# Shaping a nanobody interface with ThiS

The target was the thiamine biosynthesis protein ThiS from Bifidobacteriaceae, a small sulfur carrier.

Target sequence: MQIVVNGEIVEAQDGLTVAQLIAQRYGSDAGLGIAVAIGDDVLSRAQWESAVICDGNQIEILSAVQGG

Starting nanobody (VHH): QVQLQESGGGSVQAGGSLTLSCAASGYNGIIILDGWFRQAPGKENEGVAAIEVRDGDTTYADSVKGRFTISRDNAKDTVYLRMNSLKPEDTAIYYCASLSLDRSTRKPGDYWGQGTQVTVSS

A model of the two together, with the target as the first chain:
Amino acid sequence: MQIVVNGEIVEAQDGLTVAQLIAQRYGSDAGLGIAVAIGDDVLSRAQWESAVICDGNQIEILSAVQGG
Amino acid sequence: QVQLQESGGGSVQAGGSLTLSCAASGYNGIIILDGWFRQAPGKENEGVAAIEVRDGDTTYADSVKGRFTISRDNAKDTVYLRMNSLKPEDTAIYYCASLSLDRSTRKPGDYWGQGTQVTVSS
Repeated sequence: MQIVVNGEIVEAQDGLTVAQLIAQRYGSDAGLGIAVAIGDDVLSRAQWESAVICDGNQIEILSAVQGG
Repeated sequence: QVQLQESGGGSVQAGGSLTLSCAASGYNGIIILDGWFRQAPGKENEGVAAIEVRDGDTTYADSVKGRFTISRDNAKDTVYLRMNSLKPEDTAIYYCASLSLDRSTRKPGDYWGQGTQVTVSS
């Protein structure tokens, strides 16, 4: 499926969850300082494991883990 | 232009308390997450605490759980870190950070303060 992540078109496997997307980009122990929104809906950290990404979703990943 | 201003740092003896503040100004967007990060000499930047602005959910590093409390005053766009039972290991420069989406462009942004020194002596 095709999704938009931070303004870029990305090919993703069907059934990908938000938790899996975050693990792919930041590692499975990415903890504090990451937030996710799909469209105008901000997802809480507790929702990441159950939130399945759909074709055409616009996903914003916000990260403060970059130290400079 | 977004500006974050930390305050409240200083020197304290082990077992003492400090409260850090971070006032945000100049943003035009939706603030998603505020957090505190720290960097000790010779170590990597590490997350300390974070608060989700919409629902108030908090997350803490294991090393500070039970001693530190993050809170936010949404009316003032100010985030606080109450630090109790301070240890010499807590000595670091503490940075606040804000994750937001620009209202008009929807582009994500991370904004950082200049840092405030916290020194804990034994």

The site on ThiS comprised strand residues around A35 and L62, neighbouring loops, a helical segment at R45 and A46, and the C-terminal tail. Both chains are numbered sequentially, without an antibody numbering scheme. All structures and outcomes described here were predicted computationally, and none was tested by experiment. Each trial modified the parent sequence, meaning the best design up to that point, and was compared with it.

## CDR1 and CDR2 around target V42

In trial 1, I32→V in CDR1 ranked better and was carried forward. The starting nanobody could not be placed reliably on ThiS, whereas the variant settled with V32 against target A35, V42 and L62. Valine is one carbon smaller than isoleucine and may have fitted this hydrophobic patch more easily.

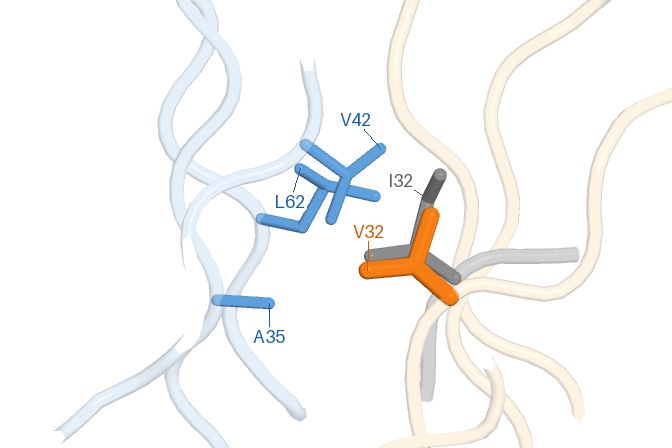
The I32→V change near target A35, V42 and L62, with the old side chain in gray, the new one in orange and target residues in blue. Here and below, any dashes link polar atoms that lie close in one sampled model; the text follows the consensus of the predictions, so the two can differ.

Trial 2, R54→L in CDR2, left the ranking about level and was not kept. Arginine had formed hydrogen bonds to target Q47 and the V42 backbone, while leucine only grazed V42. Binder W112 also lost contact with target V65. The arginine's bonds therefore appeared dispensable.

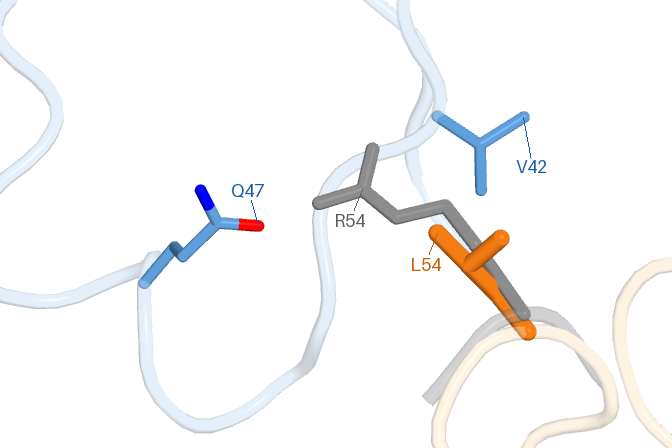
R54→L beside target V42 and Q47.

With E52→N in CDR2, trial 3 ranked about the same, and the parent sequence stood. Glutamate had rested against target S44 and hydrogen-bonded to the R45 backbone; the shorter asparagine scarcely reached L43 and S44. In the binder framework, F37 gained contact with target G33, perhaps compensating, while W112 lost target V65.

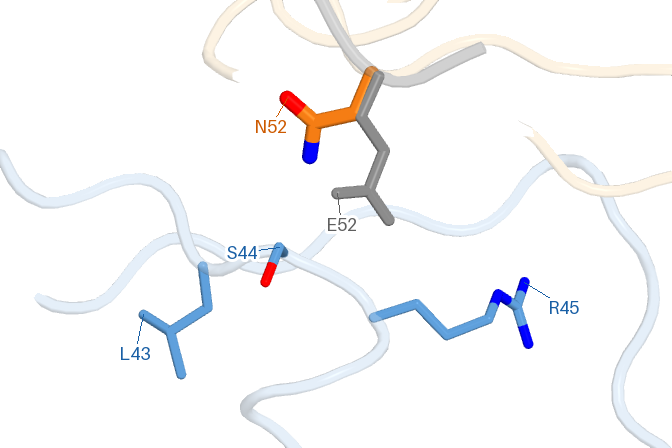
E52→N with target L43, S44 and R45.

## CDR3 and neighbouring loops at the target strands

P108→G in CDR3, the change in trial 4, was predicted to bind better and entered the parent sequence. Proline had lain against target L62, whereas glycine made a backbone hydrogen bond to target E60. Glycine is flexible and has the amide hydrogen that proline lacks, either of which could have allowed this bond.

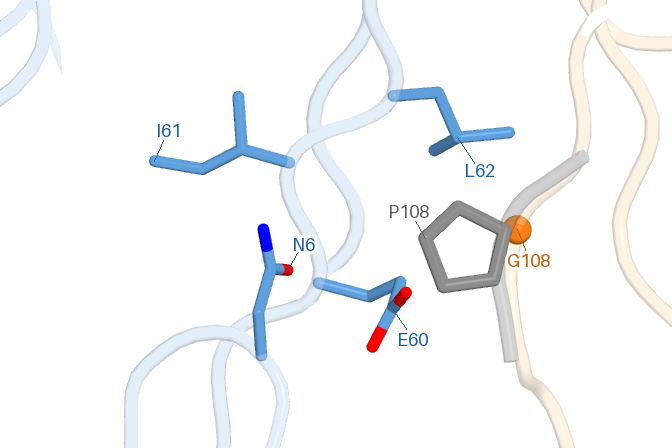
P108→G among target N6, E60, I61 and L62.

Trial 5 combined N28→T/R54→I/S100→T/D110→E and ranked much like the parent sequence, so nothing was retained. Binder position 28 made no lasting contact, and positions 54 and 100 remained marginal. E110 still met target A64 but lacked the aspartate's hydrogen bond to the V65 backbone. Binder E52 gained packing against target R45, while L101 lost target E60 and L62. These shifts may have offset one another.

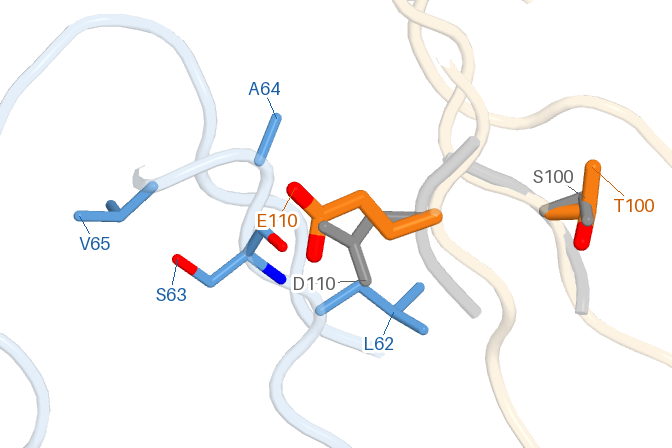
D110→E and S100→T near target L62, S63, A64 and V65.

The set V32→T/E52→D/S100→T/D110→A ranked worse in trial 6 and was discarded. No reliable binding arrangement emerged. In the parent sequence, binder V32 had contacted target V42, E52 had engaged S44 and R45, and D110 had engaged A64 and V65. Adding a hydroxyl to a hydrophobic patch while disturbing both backbone hydrogen bonds was plausibly too much, although no single change could be blamed.

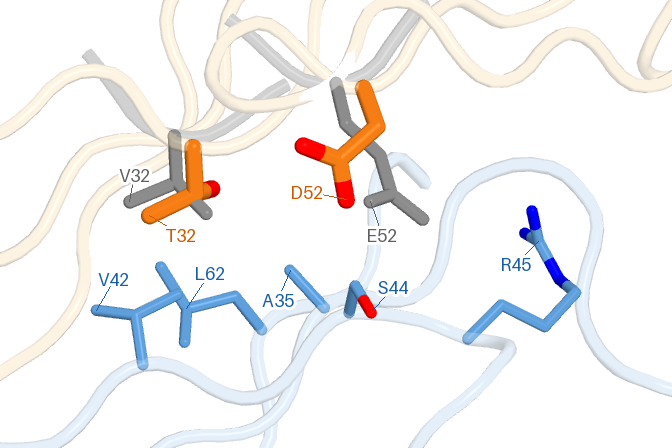
V32→T and E52→D with target A35, V42, S44, R45 and L62.

## The L32 loop and the target helix

Trial 7 introduced I31→P/T59→V/S100→T/S104→V, which ranked better, and all were kept. Binder V59 lay against target L32 as threonine had, but offered a wholly nonpolar surface. Positions 31 and 104 had no persistent contact before or after, and position 100 still only brushed target L62. Binder L33 newly met target G33, and F37 met target L32. Closer packing around that loop was a possible explanation, but the individual contributions were not separated.

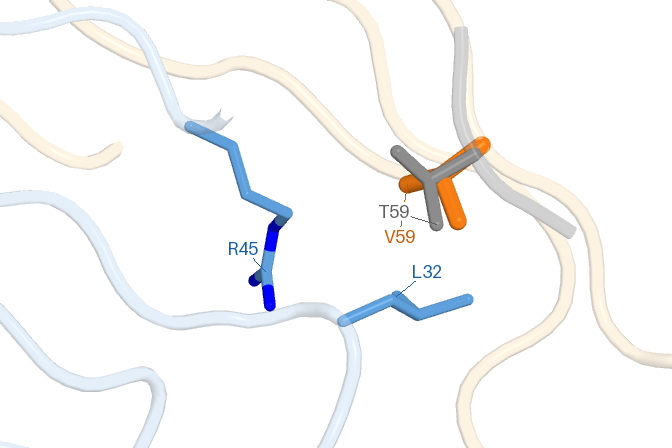
T59→V beside target L32 and R45.

In trial 8, the D57→Y variant was predicted to bind better and became the parent sequence. Aspartate had made no stable contact, whereas tyrosine reached from CDR2 to pack against target R45 and A46. Its ring probably supplied a broad surface for the helical segment to rest on. Nearby, binder A50 gained contact with target L32, V59 reached target R45, and E52 formed a hydrogen bond to target S44.

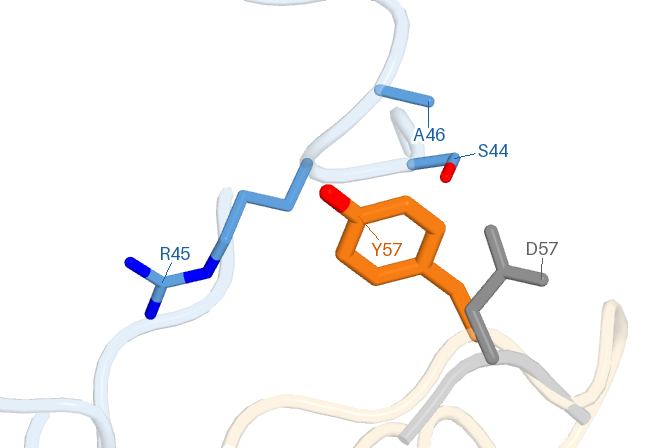
D57→Y with target S44, R45 and A46.

L33→M/A50→G/R54→F/G108→S ranked far worse in trial 9 and was dropped. Binder L33 had fitted against target G33, I34 and A35, which methionine only skimmed. G50 kept little contact with target L32, and F54 lost a salt bridge that arginine had by then formed with target D41. S108 met target L62 but lacked the backbone bond to E60, and binder L101 lost both those partners. New contacts from binder E52, D55 and L99 apparently could not offset such widespread losses, whose separate costs remained unknown.

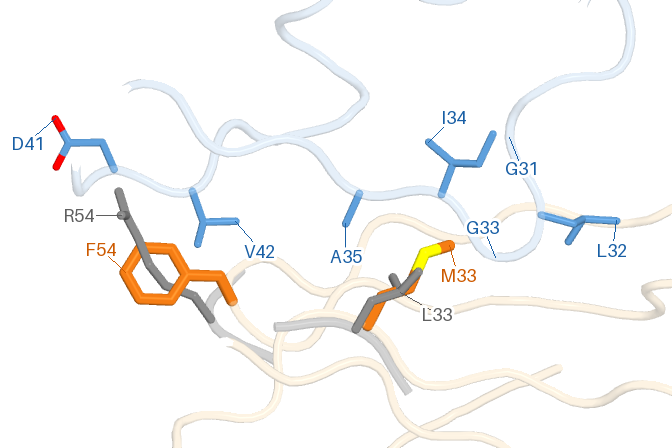
L33→M and R54→F with target G31, L32, G33, I34, A35, D41 and V42.

## The target strands and their rim

Trial 10, I30→L in CDR1, made no appreciable difference to the ranking and was not adopted. Isoleucine had no consistent partner, and leucine made only glancing contact with target V42, as might be expected at a peripheral position.

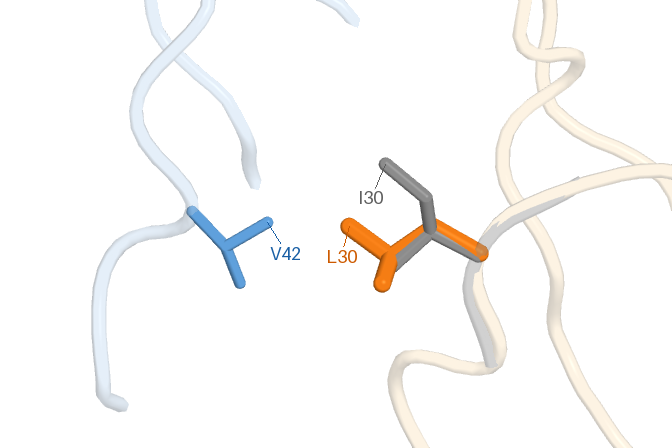
I30→L near target V42.

K107→R in CDR3 ranked about the same in trial 11, so lysine stayed. It had only grazed target E60, whereas arginine formed a salt bridge there and a hydrogen bond to the target N6 backbone. The added contacts brought no predicted benefit, possibly because polar groups must give up bonds to water to form them.

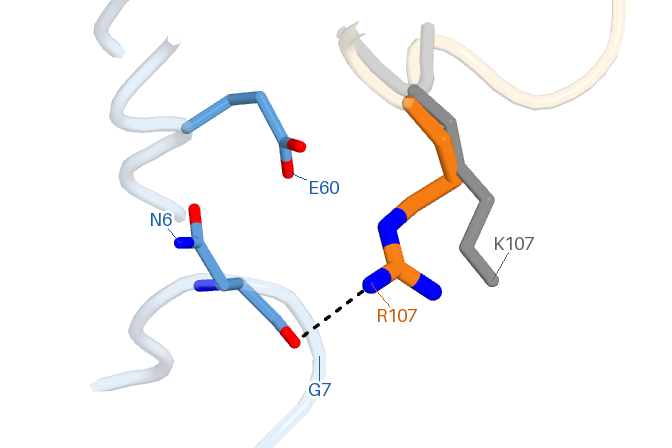
K107→R with target N6, G7 and E60.

Trial 12 tested G108→L, which was predicted to bind worse and was rejected. Leucine preserved the backbone bond to target E60 and added packing against A35, E60, I61 and L62. Elsewhere, binder V32 and L99 gained target A35 as L33 lost it. Binder D55 replaced E52 in bonding to target S44, and V59 lost target R45. The extra bulk may have shifted the nanobody into a less favorable fit.

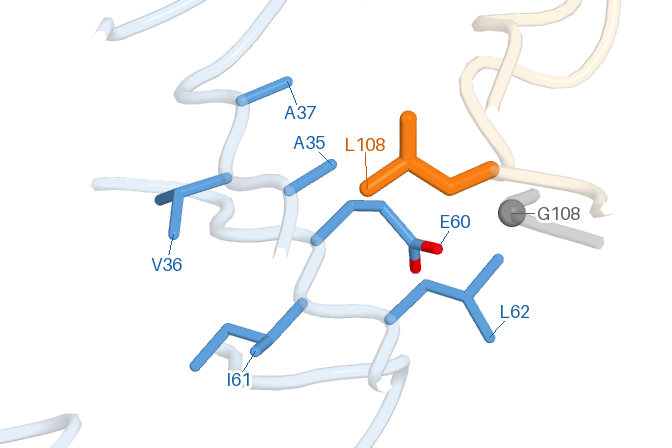
G108→L among target A35, V36, A37, E60, I61 and L62.

After L99→S in CDR3, the design in trial 13 ranked far worse, and leucine was retained. It had spanned target I34, L62, S63 and A64; with serine, the complex could no longer be modelled with confidence. This isolated change suggested that L99 was a hydrophobic anchor that a small polar side chain could not replace.

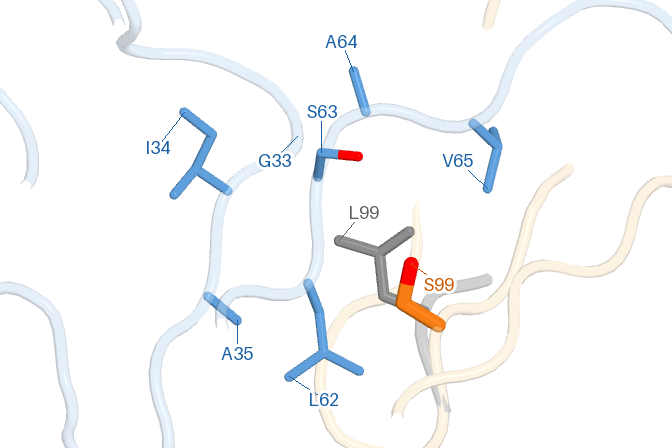
L99→S with target G33, I34, A35, L62, S63, A64 and V65.

## The V42 to A46 segment and the target tail

In trial 14, N28→T/I30→L/D55→Y/G109→S ranked better and was carried forward. Binder D55 had scarcely reached target S44, but tyrosine lay across V42, L43 and S44 and hydrogen-bonded to the V42 backbone. T28 and S109 had no steady partners, and L30 brushed target V42. Binder R106 gained target G39, while L99 lost target I34. Y55 seemed the likeliest contributor, particularly as I30→L alone had been neutral, but it was never tested separately.

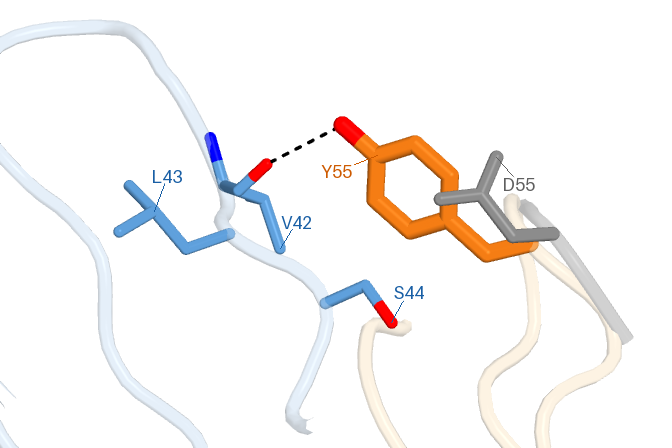
D55→Y beside target V42, L43 and S44.

The CDR3 charge reversal D110→K was predicted to bind worse in trial 15 and was set aside. Lysine exchanged the aspartate's packing against target A64 and Q66 for a hydrogen bond to the V65 backbone. Binder V32 also lost target L62, and Y55 lost target L43. These tail residues have uncharged side chains, so altered fit was a more apparent explanation than direct repulsion.

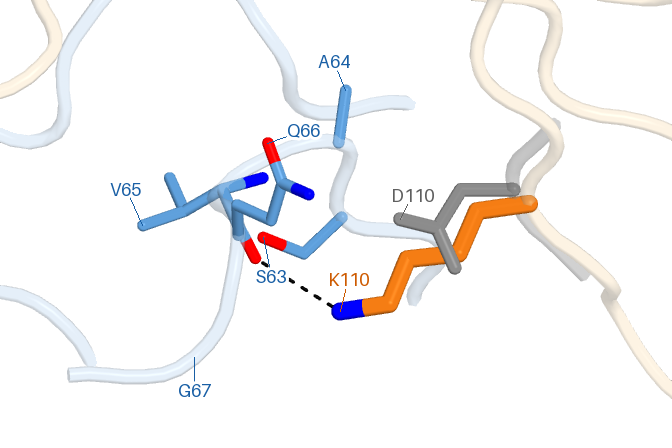
D110→K with target S63, A64, V65, Q66 and G67.

Trial 16, Y57→W in CDR2, ranked worse, leaving tyrosine in place. Both rings lay against target R45 and A46, so the contacts did not explain the difference. The larger indole may have matched the surface less well.

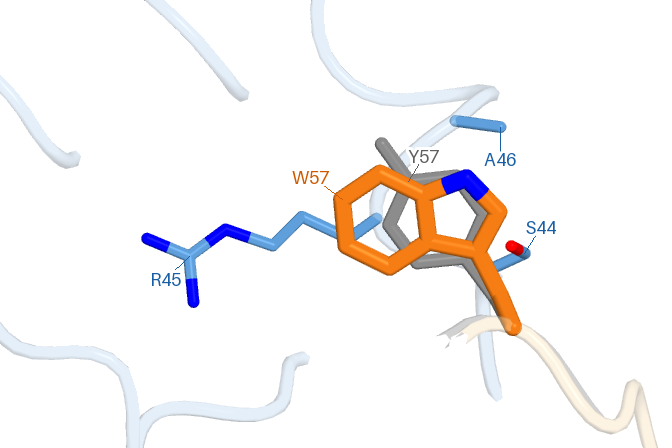
Y57→W near target S44, R45 and A46.

## The interface as a whole

The best design came from trial 14. It ranked far better than the starting nanobody, and its interface was predicted with confidence.

Final sequence: QVQLQESGGGSVQAGGSLTLSCAASGYTGLPVLDGWFRQAPGKENEGVAAIEVRYGYTVYADSVKGRFTISRDNAKDTVYLRMNSLKPEDTAIYYCASLTLDRVTRKGSDYWGQGTQVTVSS

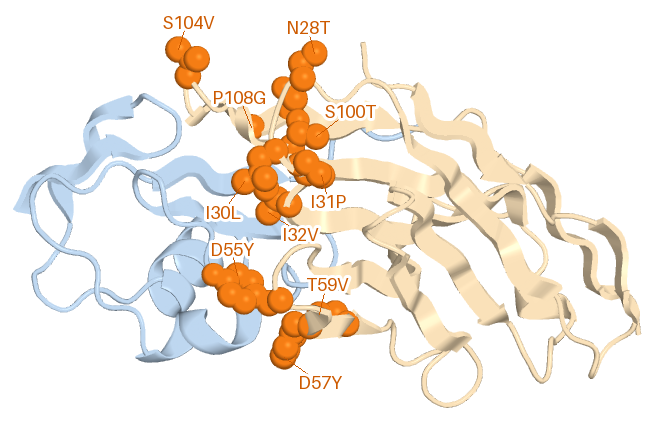
The final complex, with the target in pale blue, the binder in pale orange and side chains that differ from the start as orange spheres.

The predictions favored aliphatic side chains over the target strands and adjoining loops: binder V32 on V42 and L62, L33 on G33 to A35, V59 on L32, L99 on L62 to A64, and L101 on A37, E60 and L62. Along target V42 to A46, they favored tyrosine at binder position 57 and probably at 55, with E52 supplying hydrogen bonds, although asparagine had been tolerated there. Glycine suited position 108, where the backbone bonded to target E60. Binder F37, D110 and W112 covered the tail, and R106 paired with target D40.

Extra polar contacts at binder positions 54 and 107 offered no clear predicted advantage. The predictions argued against isoleucine at 32, tryptophan at 57, proline or leucine at 108, lysine at 110 and, most strongly among single changes, a small polar serine in place of L99.